# A minibinder against a thiopeptide-type bacteriocin biosynthesis domain-containing protein

The surface covered on this target, a thiopeptide-type bacteriocin biosynthesis domain-containing protein, ran from an alanine-rich N-terminal helix to a largely acidic patch of strands and loops. A 91-residue minibinder lay across it, making contact through two helices.

Target sequence: MLSYLAAALPANTSAAARLIALQCALRMNRSRQVQLPKGLLRSMRLDTHRPWHELQQARWLHLLPERTANEAAAELLDVTLLEQAPARPDRRCAAQWALRASSRARANGALPQLASLYLAAHTSAEEGTGHSEADTMARACGTDPATLPHVLMSLAATGLLRSWRACQDSGDLHWTWRDDDELGMRTAPPEPPPGN

Starting binder: IDEFQAVVKNVFLLADYAEKTQNSLKLNKERLKYMKETRKYKKELRKEVEEFRSKLIINGGYSEKEWEEFLKKVKELQKKILETLEKFKKA

Here is the predicted structure of the unmutated complex.
């Protein structure tokens, strides 16, 4: 789902908007309609209108009339989204996993939350390590590659990462996940690759 | 719009294929050269996609001429990515 959102959303889409989009895609019904509890958005510190405006400007969703004051309602406009997403039970499981994987970074803002989710999704469960092109991670997180070292340092300071480095020659980022926390790696399957 | 999203998905699938291929092989000095060339073309391709996306959002559409020019640029860059990736494999 993260690689789909990296592709489908404009490059300048904020981390906050990408986090909201992820929850929308994982919680949508068969009509591509979703209701997100506003309490959920507040707990993620994403209860402002700007990320929703970004997603509407990108023509990725449009807001629906709210049936209650406690929920934000939207319809997702990519008609192919249900074909590419996992089945509904797996999407609900993945949505809960995403909240757990980002939970340690909530106080640090939207970008650290999205980055922790990206790192968790790309960490080998067996080795506890991962690597990524800096440009690929930056695009998925809605930031630039020059910002990523600051984000990774912040995550290491919160205890999410044991270590990280940038390869001098390739510029690739390498990290080691904290050993005593297999953050949702066993409870959330990776998204299936798109079929060719 | 649906045609554009299909092109975008194919662009990102090619980028993913290139990354996985390059991660599966040991690096040497010649492979590092071709890896950097492949990544240069990937950046150019993403730039073309984002420029066209901006026009599509602002204008609410595109002309047949604009679409054909975009597709030509995309195909040229995809070909370059595949060519440098093959050189990477053979190095």
């Amino acid at each position: 789902m993260l690689s789909y959102l990296a592709a489908a959303l404009p490059a300048n889409t904020s981390a906050a908007a990408r986090l909201i989009a992820l929850q929308c895609a994982l919680r949508m019904n068969r009509s591509r309609q979703v209701q997100l509890p506003k309490g959920l958005l507040r707990s993620m510190r994403l209860d402002t209108h700007r990320p929703w405006h970004e997603l509407q400007q990108a023509r990725w969703l449009h807001l629906l009339p709210e049936r209650t004051a406690n929920e934000a309602a939207a319809e997702l406009l990519d008609v192919t989204l249900l074909e590419q997403a996992p089945a509904r039970p797996d999407r609900r499981c993945a949505a809960q996993w995403a909240l757990r994987a980002s939970s340690r970074a909530r106080a640090n803002g939207a970008l650290p939350q999205l980055a922790s989710l990206y790192l968790a999704a790309h960490t080998s469960a067996e080795e506890g390590t991962g690597h990524s092109e800096a440009d690929t991670m930056a695009r998925a997180c809605g930031t630039d590659p020059a910002t990523l070292p600051h984000v990774l340092m912040s995550l290491a300071a919160t205890g999410l990462l044991r270590s990280w480095r940038a390869c001098q020659d390739s510029g690739d980022l390498h990290w080691t996940w904290r050993d005593d926390d297999e953050l949702g790696m066993r409870t959330a399957p990776p998204e299936p690759p798109p079929g060719n | 719009i649906d045609e554009f999203q299909a092109v975008v998905k194919n662009v990102f699938l090619l980028a993913d294929y290139a990354e996985k291929t390059q991660n599966s092989l040991k690096l040497n000095k010649e492979r590092l050269k071709y890896m950097k060339e492949t990544r240069k073309y990937k950046k150019e391709l993403r730039k073309e996609v984002e420029e066209f996306r901006s026009k599509l959002i602002i204008n609410g559409g595109y002309s047949e001429k604009e679409w054909e020019e975009f597709l030509k640029k995309v195909k040229e860059l995809q070909k370059k990515i595949l060519e440098t990736l093959e050189k990477f494999k053979k190095a």

All structures and binding changes here were computed, not measured. Each mutant was compared with the parent, meaning the best design up to that point, and every swap was in the binder.

## Helix 2 against the target's loops

In the E50Y mutant, predicted binding was far weaker than in the parent. The binder's Glu50 had rested on target Pro10 and Ala11, hydrogen-bonded to the Ala11 backbone and formed a salt bridge with target Arg139. With tyrosine, the binder could not be placed reliably, suggesting that a bulky, neutral ring was a poor substitute for the carboxylate.

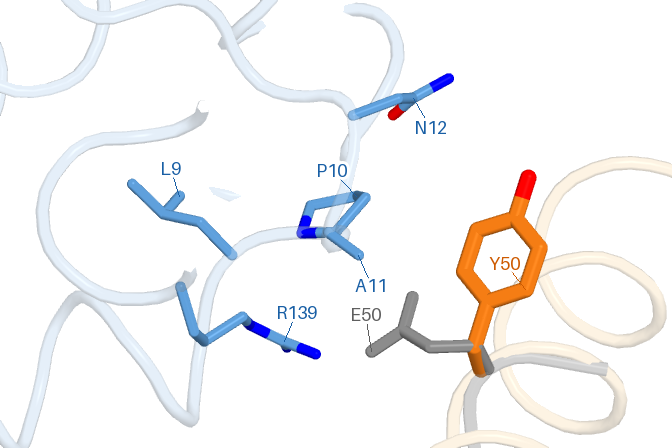
E50Y overlaid on the parent's pose, with the old side chain in gray, the new one in orange and target residues, including Pro10, Ala11 and Arg139, in blue. Throughout, dashed lines are the polar contacts of just the one model drawn; the text goes by what most predictions agree on, which may be fewer bonds.

All told, the M35H mutant was predicted to bind far more weakly. Near the other end of helix 2, the binder's Met35 had leaned against target Ser170. Histidine gave no trustworthy bound structure, perhaps because a rigid, polar ring could not settle where the flexible methionine had.

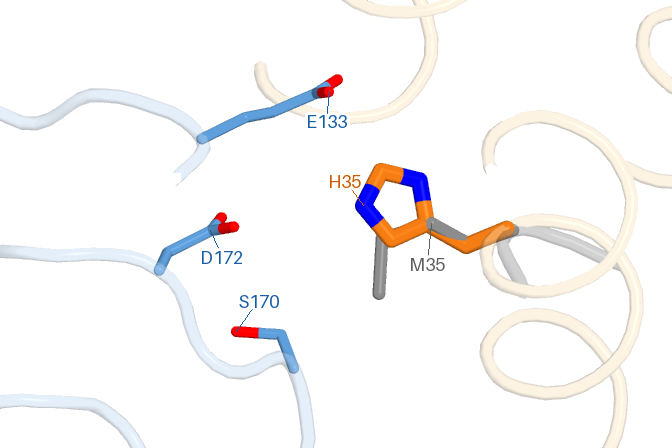
M35H overlaid on the parent's pose, beside target Glu133, Ser170 and Asp172.

Computed affinity following M35Q fell steeply relative to the parent. Glutamine is close to methionine in length and flexibility, yet it too left the binding mode uncertain. Both replacements were more polar than methionine, so the binder probably needed a hydrophobic side chain at this spot beside target Ser170.

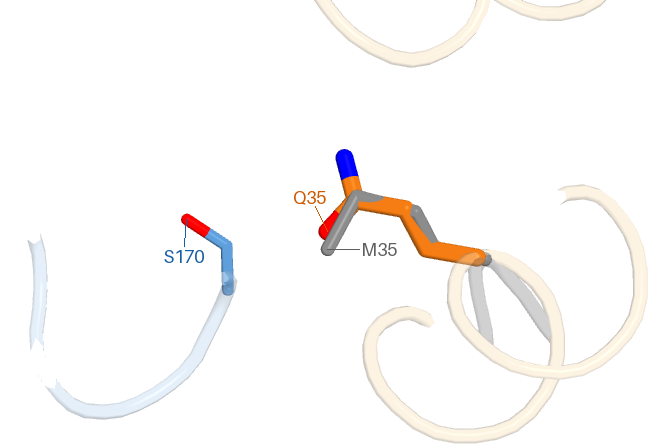
M35Q overlaid on the parent's pose, next to target Ser170.

## Helix 1 and the target's N-terminal helix

The binder was given the F12R swap, and the predicted outcome was a large improvement. Its Phe12 had lain against target Ala6 and Ala7. Arginine ran along target Ser3, Tyr4 and Ala7 and hydrogen-bonded to Ser3 and Gln84, apparently combining a stem that could pack with a tip that could reach polar partners.

Further along helix 1, binder Asp2 and Gln5 picked up contacts in the target loop containing Asp78 and Val79. Binder Glu19 moved away from the like charge of target Glu133, and both Glu19 and binder Arg39 lost hydrogen bonds to the target backbone. F12R was carried forward.

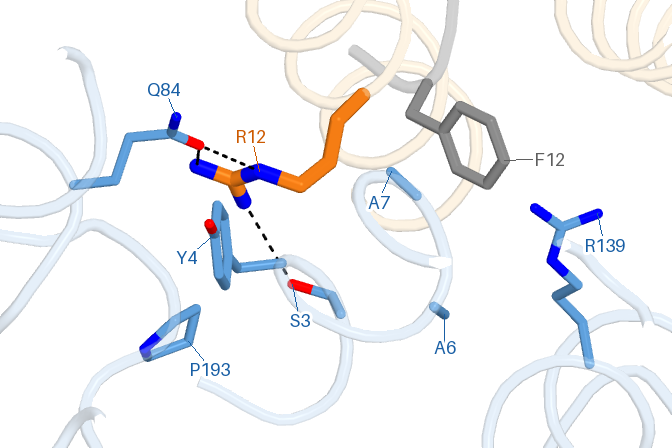
F12R among target Ser3, Tyr4, Ala6, Ala7 and Gln84.

With D16Q, the binder was expected to grip the target less well. Its Asp16 had only grazed target Ser3, whereas glutamine formed a hydrogen bond with it. The contacts did not explain the decline.

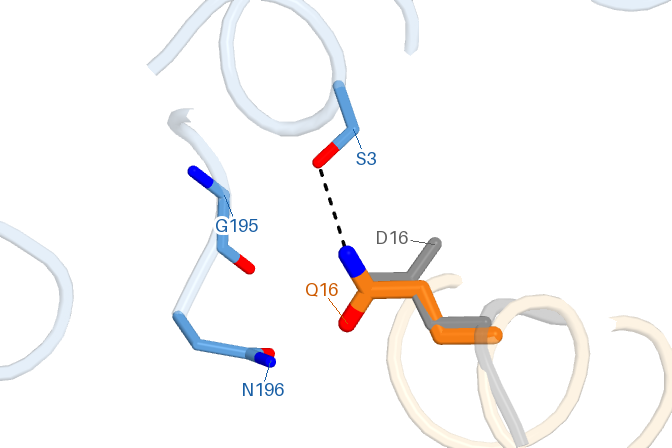
D16Q near target Ser3, Gly195 and Asn196.

The R12A mutant showed a large loss of predicted affinity. Alanine scarcely reached target Ala7 and gave up the arginine's contacts with Ser3, Tyr4 and Gln84. Binder Asp2 and Gln5 also lost their hold on target Val79, and binder Lys9 lost its salt bridge with target Glu83, suggesting that the arginine helped seat this whole stretch of helix.

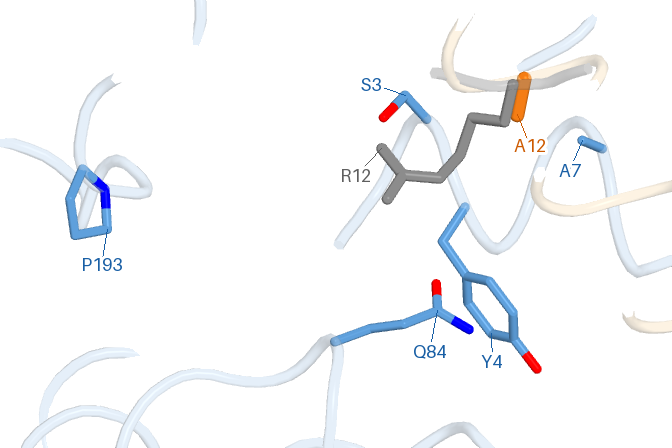
R12A with target Ser3, Tyr4, Ala7 and Gln84.

In the R12Y/Y62F mutant, the modelled association was much weaker than in the parent. Binder Tyr12 lay against target Ser3 and Ala7 but lacked the arginine's hydrogen bonds, and the same links to target Val79 and Glu83 disappeared. Binder position 62, in a loop, made no lasting target contact with either side chain. Position 12 was the likelier cause, although neither swap was tested alone.

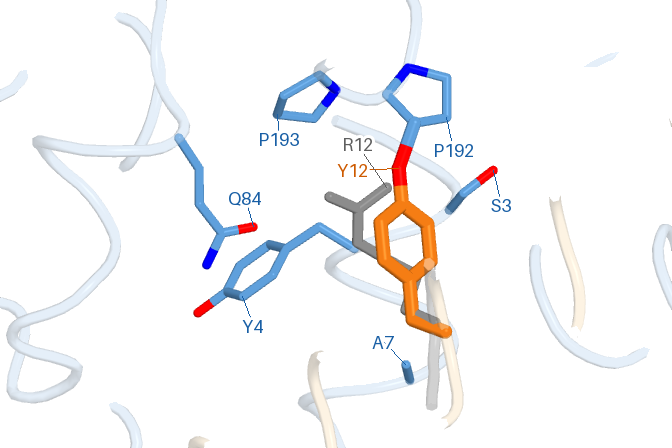
R12Y with target Ser3, Tyr4, Ala7 and Gln84.

## The charged patch and the interface edge

Overall, the E19M/K43R mutant was predicted to bind far more weakly. The binder's Glu19 had brushed target Ser132, Glu133 and Thr136, while its Lys43 had formed a salt bridge with target Asp135. No dependable complex emerged, so the loss could not be assigned to either the hydrophobic methionine or the bulkier arginine.

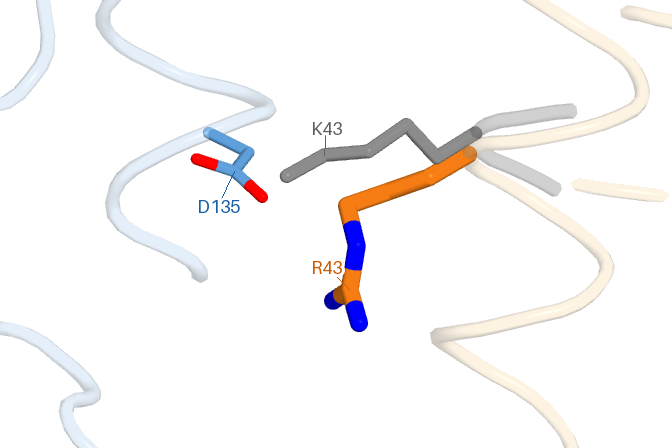
K43R beside target Asp135.

Predicted affinity rose following R46F. On helix 2, the binder's Arg46 had pressed against target Arg139, putting positive charges side by side. Phenylalanine kept that packing and also reached target Ala7, so the gain plausibly came from trading repulsion for nonpolar contact. It came despite the loss of binder Glu50's salt bridge to target Arg139 and binder Arg12's hydrogen bond to target Ser3. R46F joined F12R in the parent.

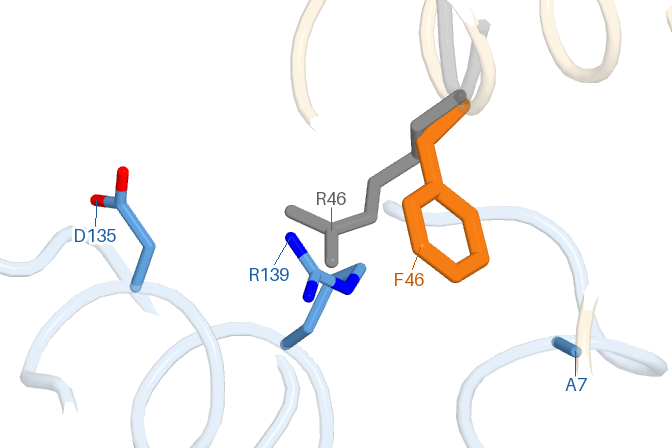
R46F with target Ala7, Asp135 and Arg139.

The D2E swap was made next, and computed binding was essentially unchanged. Aspartate and glutamate both rested on target Val79, so the start of the binder's helix 1 seemed indifferent to an extra methylene. The parent kept Asp2.

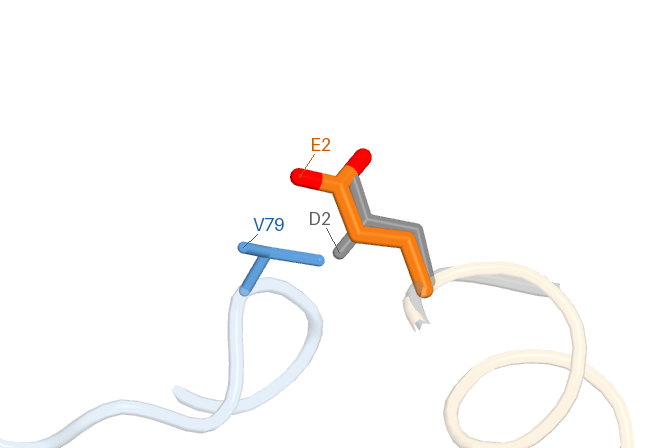
D2E next to target Val79.

With R39E, the binder's predicted grip was far worse. Its Arg39, on helix 2, had formed salt bridges with target Glu133 and Asp172. The mutant could not be positioned with confidence, most likely because reversing the charge turned attraction to these acids into repulsion.

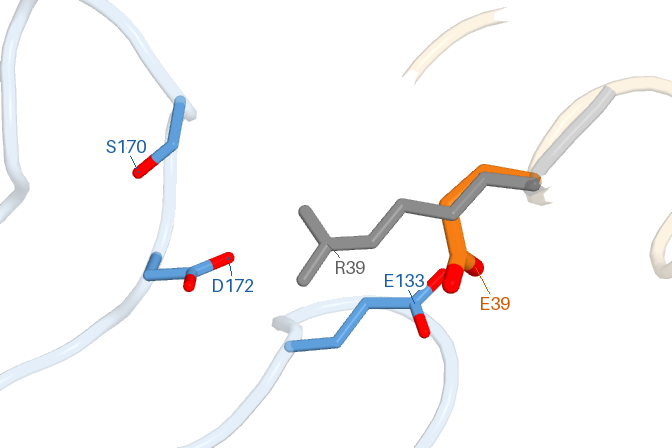
R39E overlaid on the parent's pose, facing target Glu133, Ser170 and Asp172.

## The target's N-terminal helix and its neighbours

The R12F/G60W mutant gave a large drop in predicted affinity. Phenylalanine returned to target Ala6 and Ala7, without the hydrogen bond to Gln84. Binder Gln5, Lys9 and Asp16 lost contacts, while binder Glu19 gained hydrogen bonds but again approached the like charge of target Glu133. In the binder's loop, Trp60 lay against target Arg59, which glycine had hardly reached. The earlier mutants pointed to the missing arginine as the cause, leaving the tryptophan's own effect unknown.

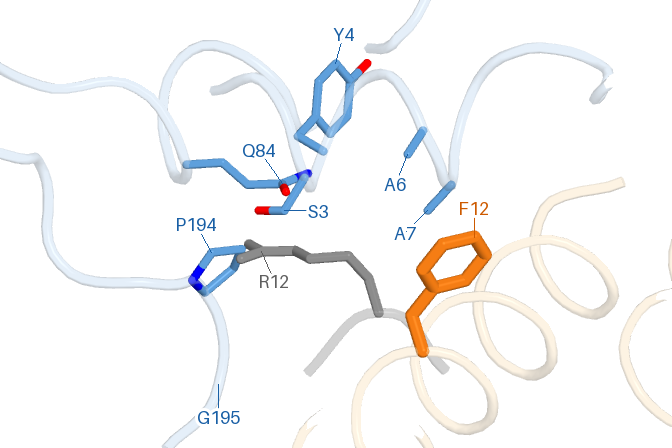
R12F among target Ser3, Tyr4, Ala6, Ala7 and Gln84.

In the I1M/A6Y mutant, predicted binding was stronger than in the parent. The binder's Ala6 had only skimmed target Thr80. Tyrosine packed against Thr80 and Glu83 and hydrogen-bonded to the latter, while binder Lys9 lost its packing on that glutamate. Binder Met1 lightly touched target Arg59, whereas isoleucine had made no stable contact. The contacts suggested a larger role for the tyrosine, but no mutant separated the swaps. Both were carried forward.

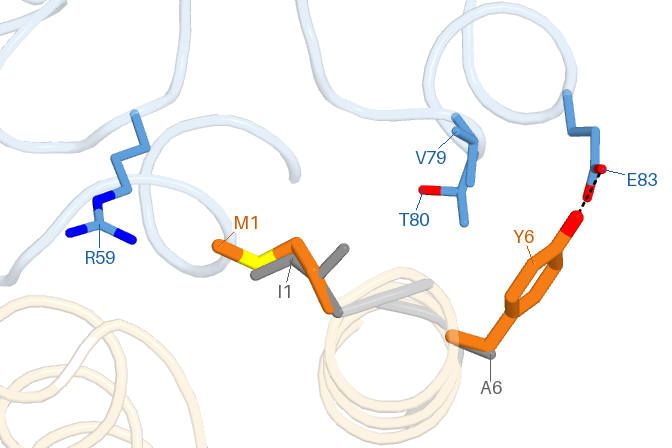
I1M/A6Y with target Arg59, Val79, Thr80 and Glu83.

On balance, the F46Y mutant was predicted to bind about as well as the parent. Either ring sat against target Ala7 and Arg139, and the hydroxyl found no new partner. The binder kept Phe46.

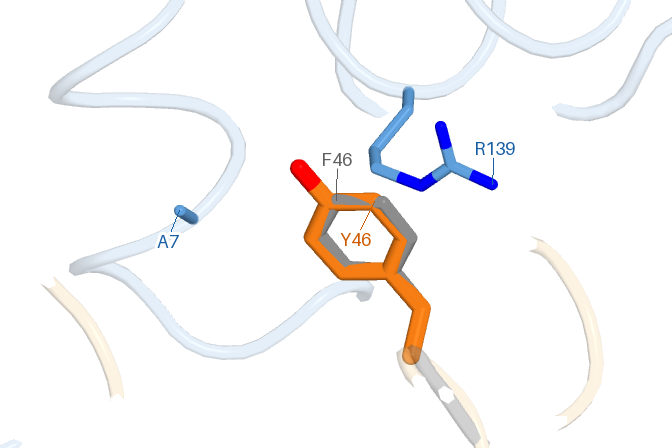
F46Y beside target Ala7 and Arg139.

Modelled affinity decreased following R53Y. On helix 2, the binder's Arg53 had rested on target Pro10 and hydrogen-bonded to the backbone of target Ala7. Tyrosine bonded instead to the backbones of target Ala8 and Ala58 and covered Leu9 and Pro10, but binder Ile57 lost its backbone hydrogen bond to target Arg59. Fitting the ring may have nudged the end of the helix out of place.

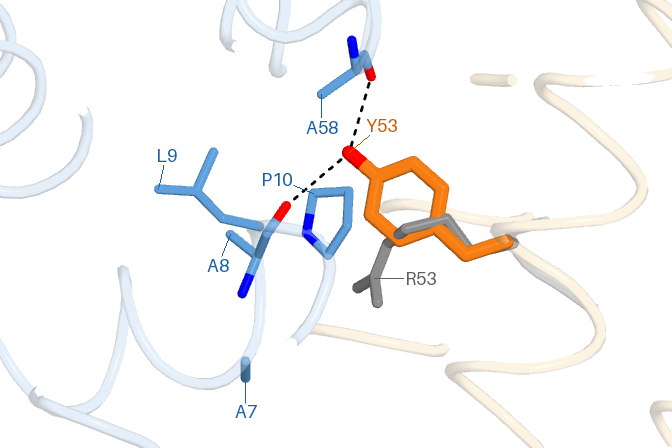
R53Y with target Ala7, Ala8, Leu9, Pro10 and Ala58.

## The interface as a whole

The best design carried I1M/A6Y/F12R/R46F. It was predicted to bind far better than the starting binder, and its interface was modelled with confidence.

Final binder: MDEFQYVVKNVRLLADYAEKTQNSLKLNKERLKYMKETRKYKKELFKEVEEFRSKLIINGGYSEKEWEEFLKKVKELQKKILETLEKFKKA

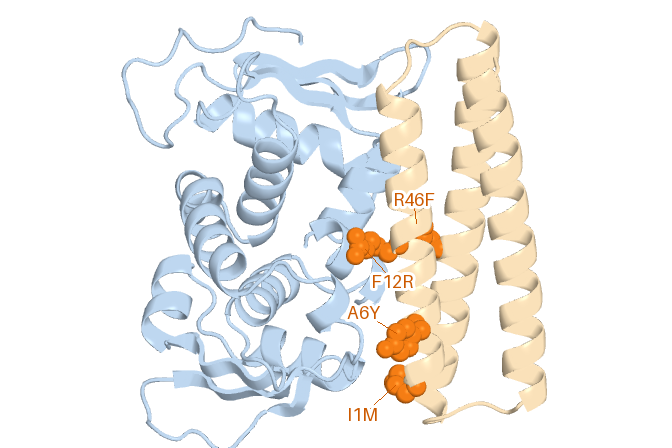
The final complex, with the target in pale blue, the binder in pale orange and the side chains that differ from the start as orange spheres.

On the binder's helix 1, the predictions most clearly favored arginine at position 12, lying along the target's N-terminal helix and hydrogen-bonding to target Gln84. Alanine, tyrosine and phenylalanine all fared far worse there. Binder Tyr6, against target Thr80 and Glu83, was favored in combination with Met1. Either acid served at position 2, and aspartate was preferred to glutamine at 16.

On helix 2, the predictions favored methionine at 35 against target Ser170, arginine at 39 facing target Glu133 and Asp172, and a neutral aromatic ring at 46 beside target Arg139. They also preferred binder Glu50 and Arg53 to tyrosine, with both hydrogen-bonding to the target backbone around Pro10. The results argued against placing like charges opposite each other, putting polar side chains at 35, and trading the long, hydrogen-bonding side chains at 12, 50 and 53 for aromatic rings.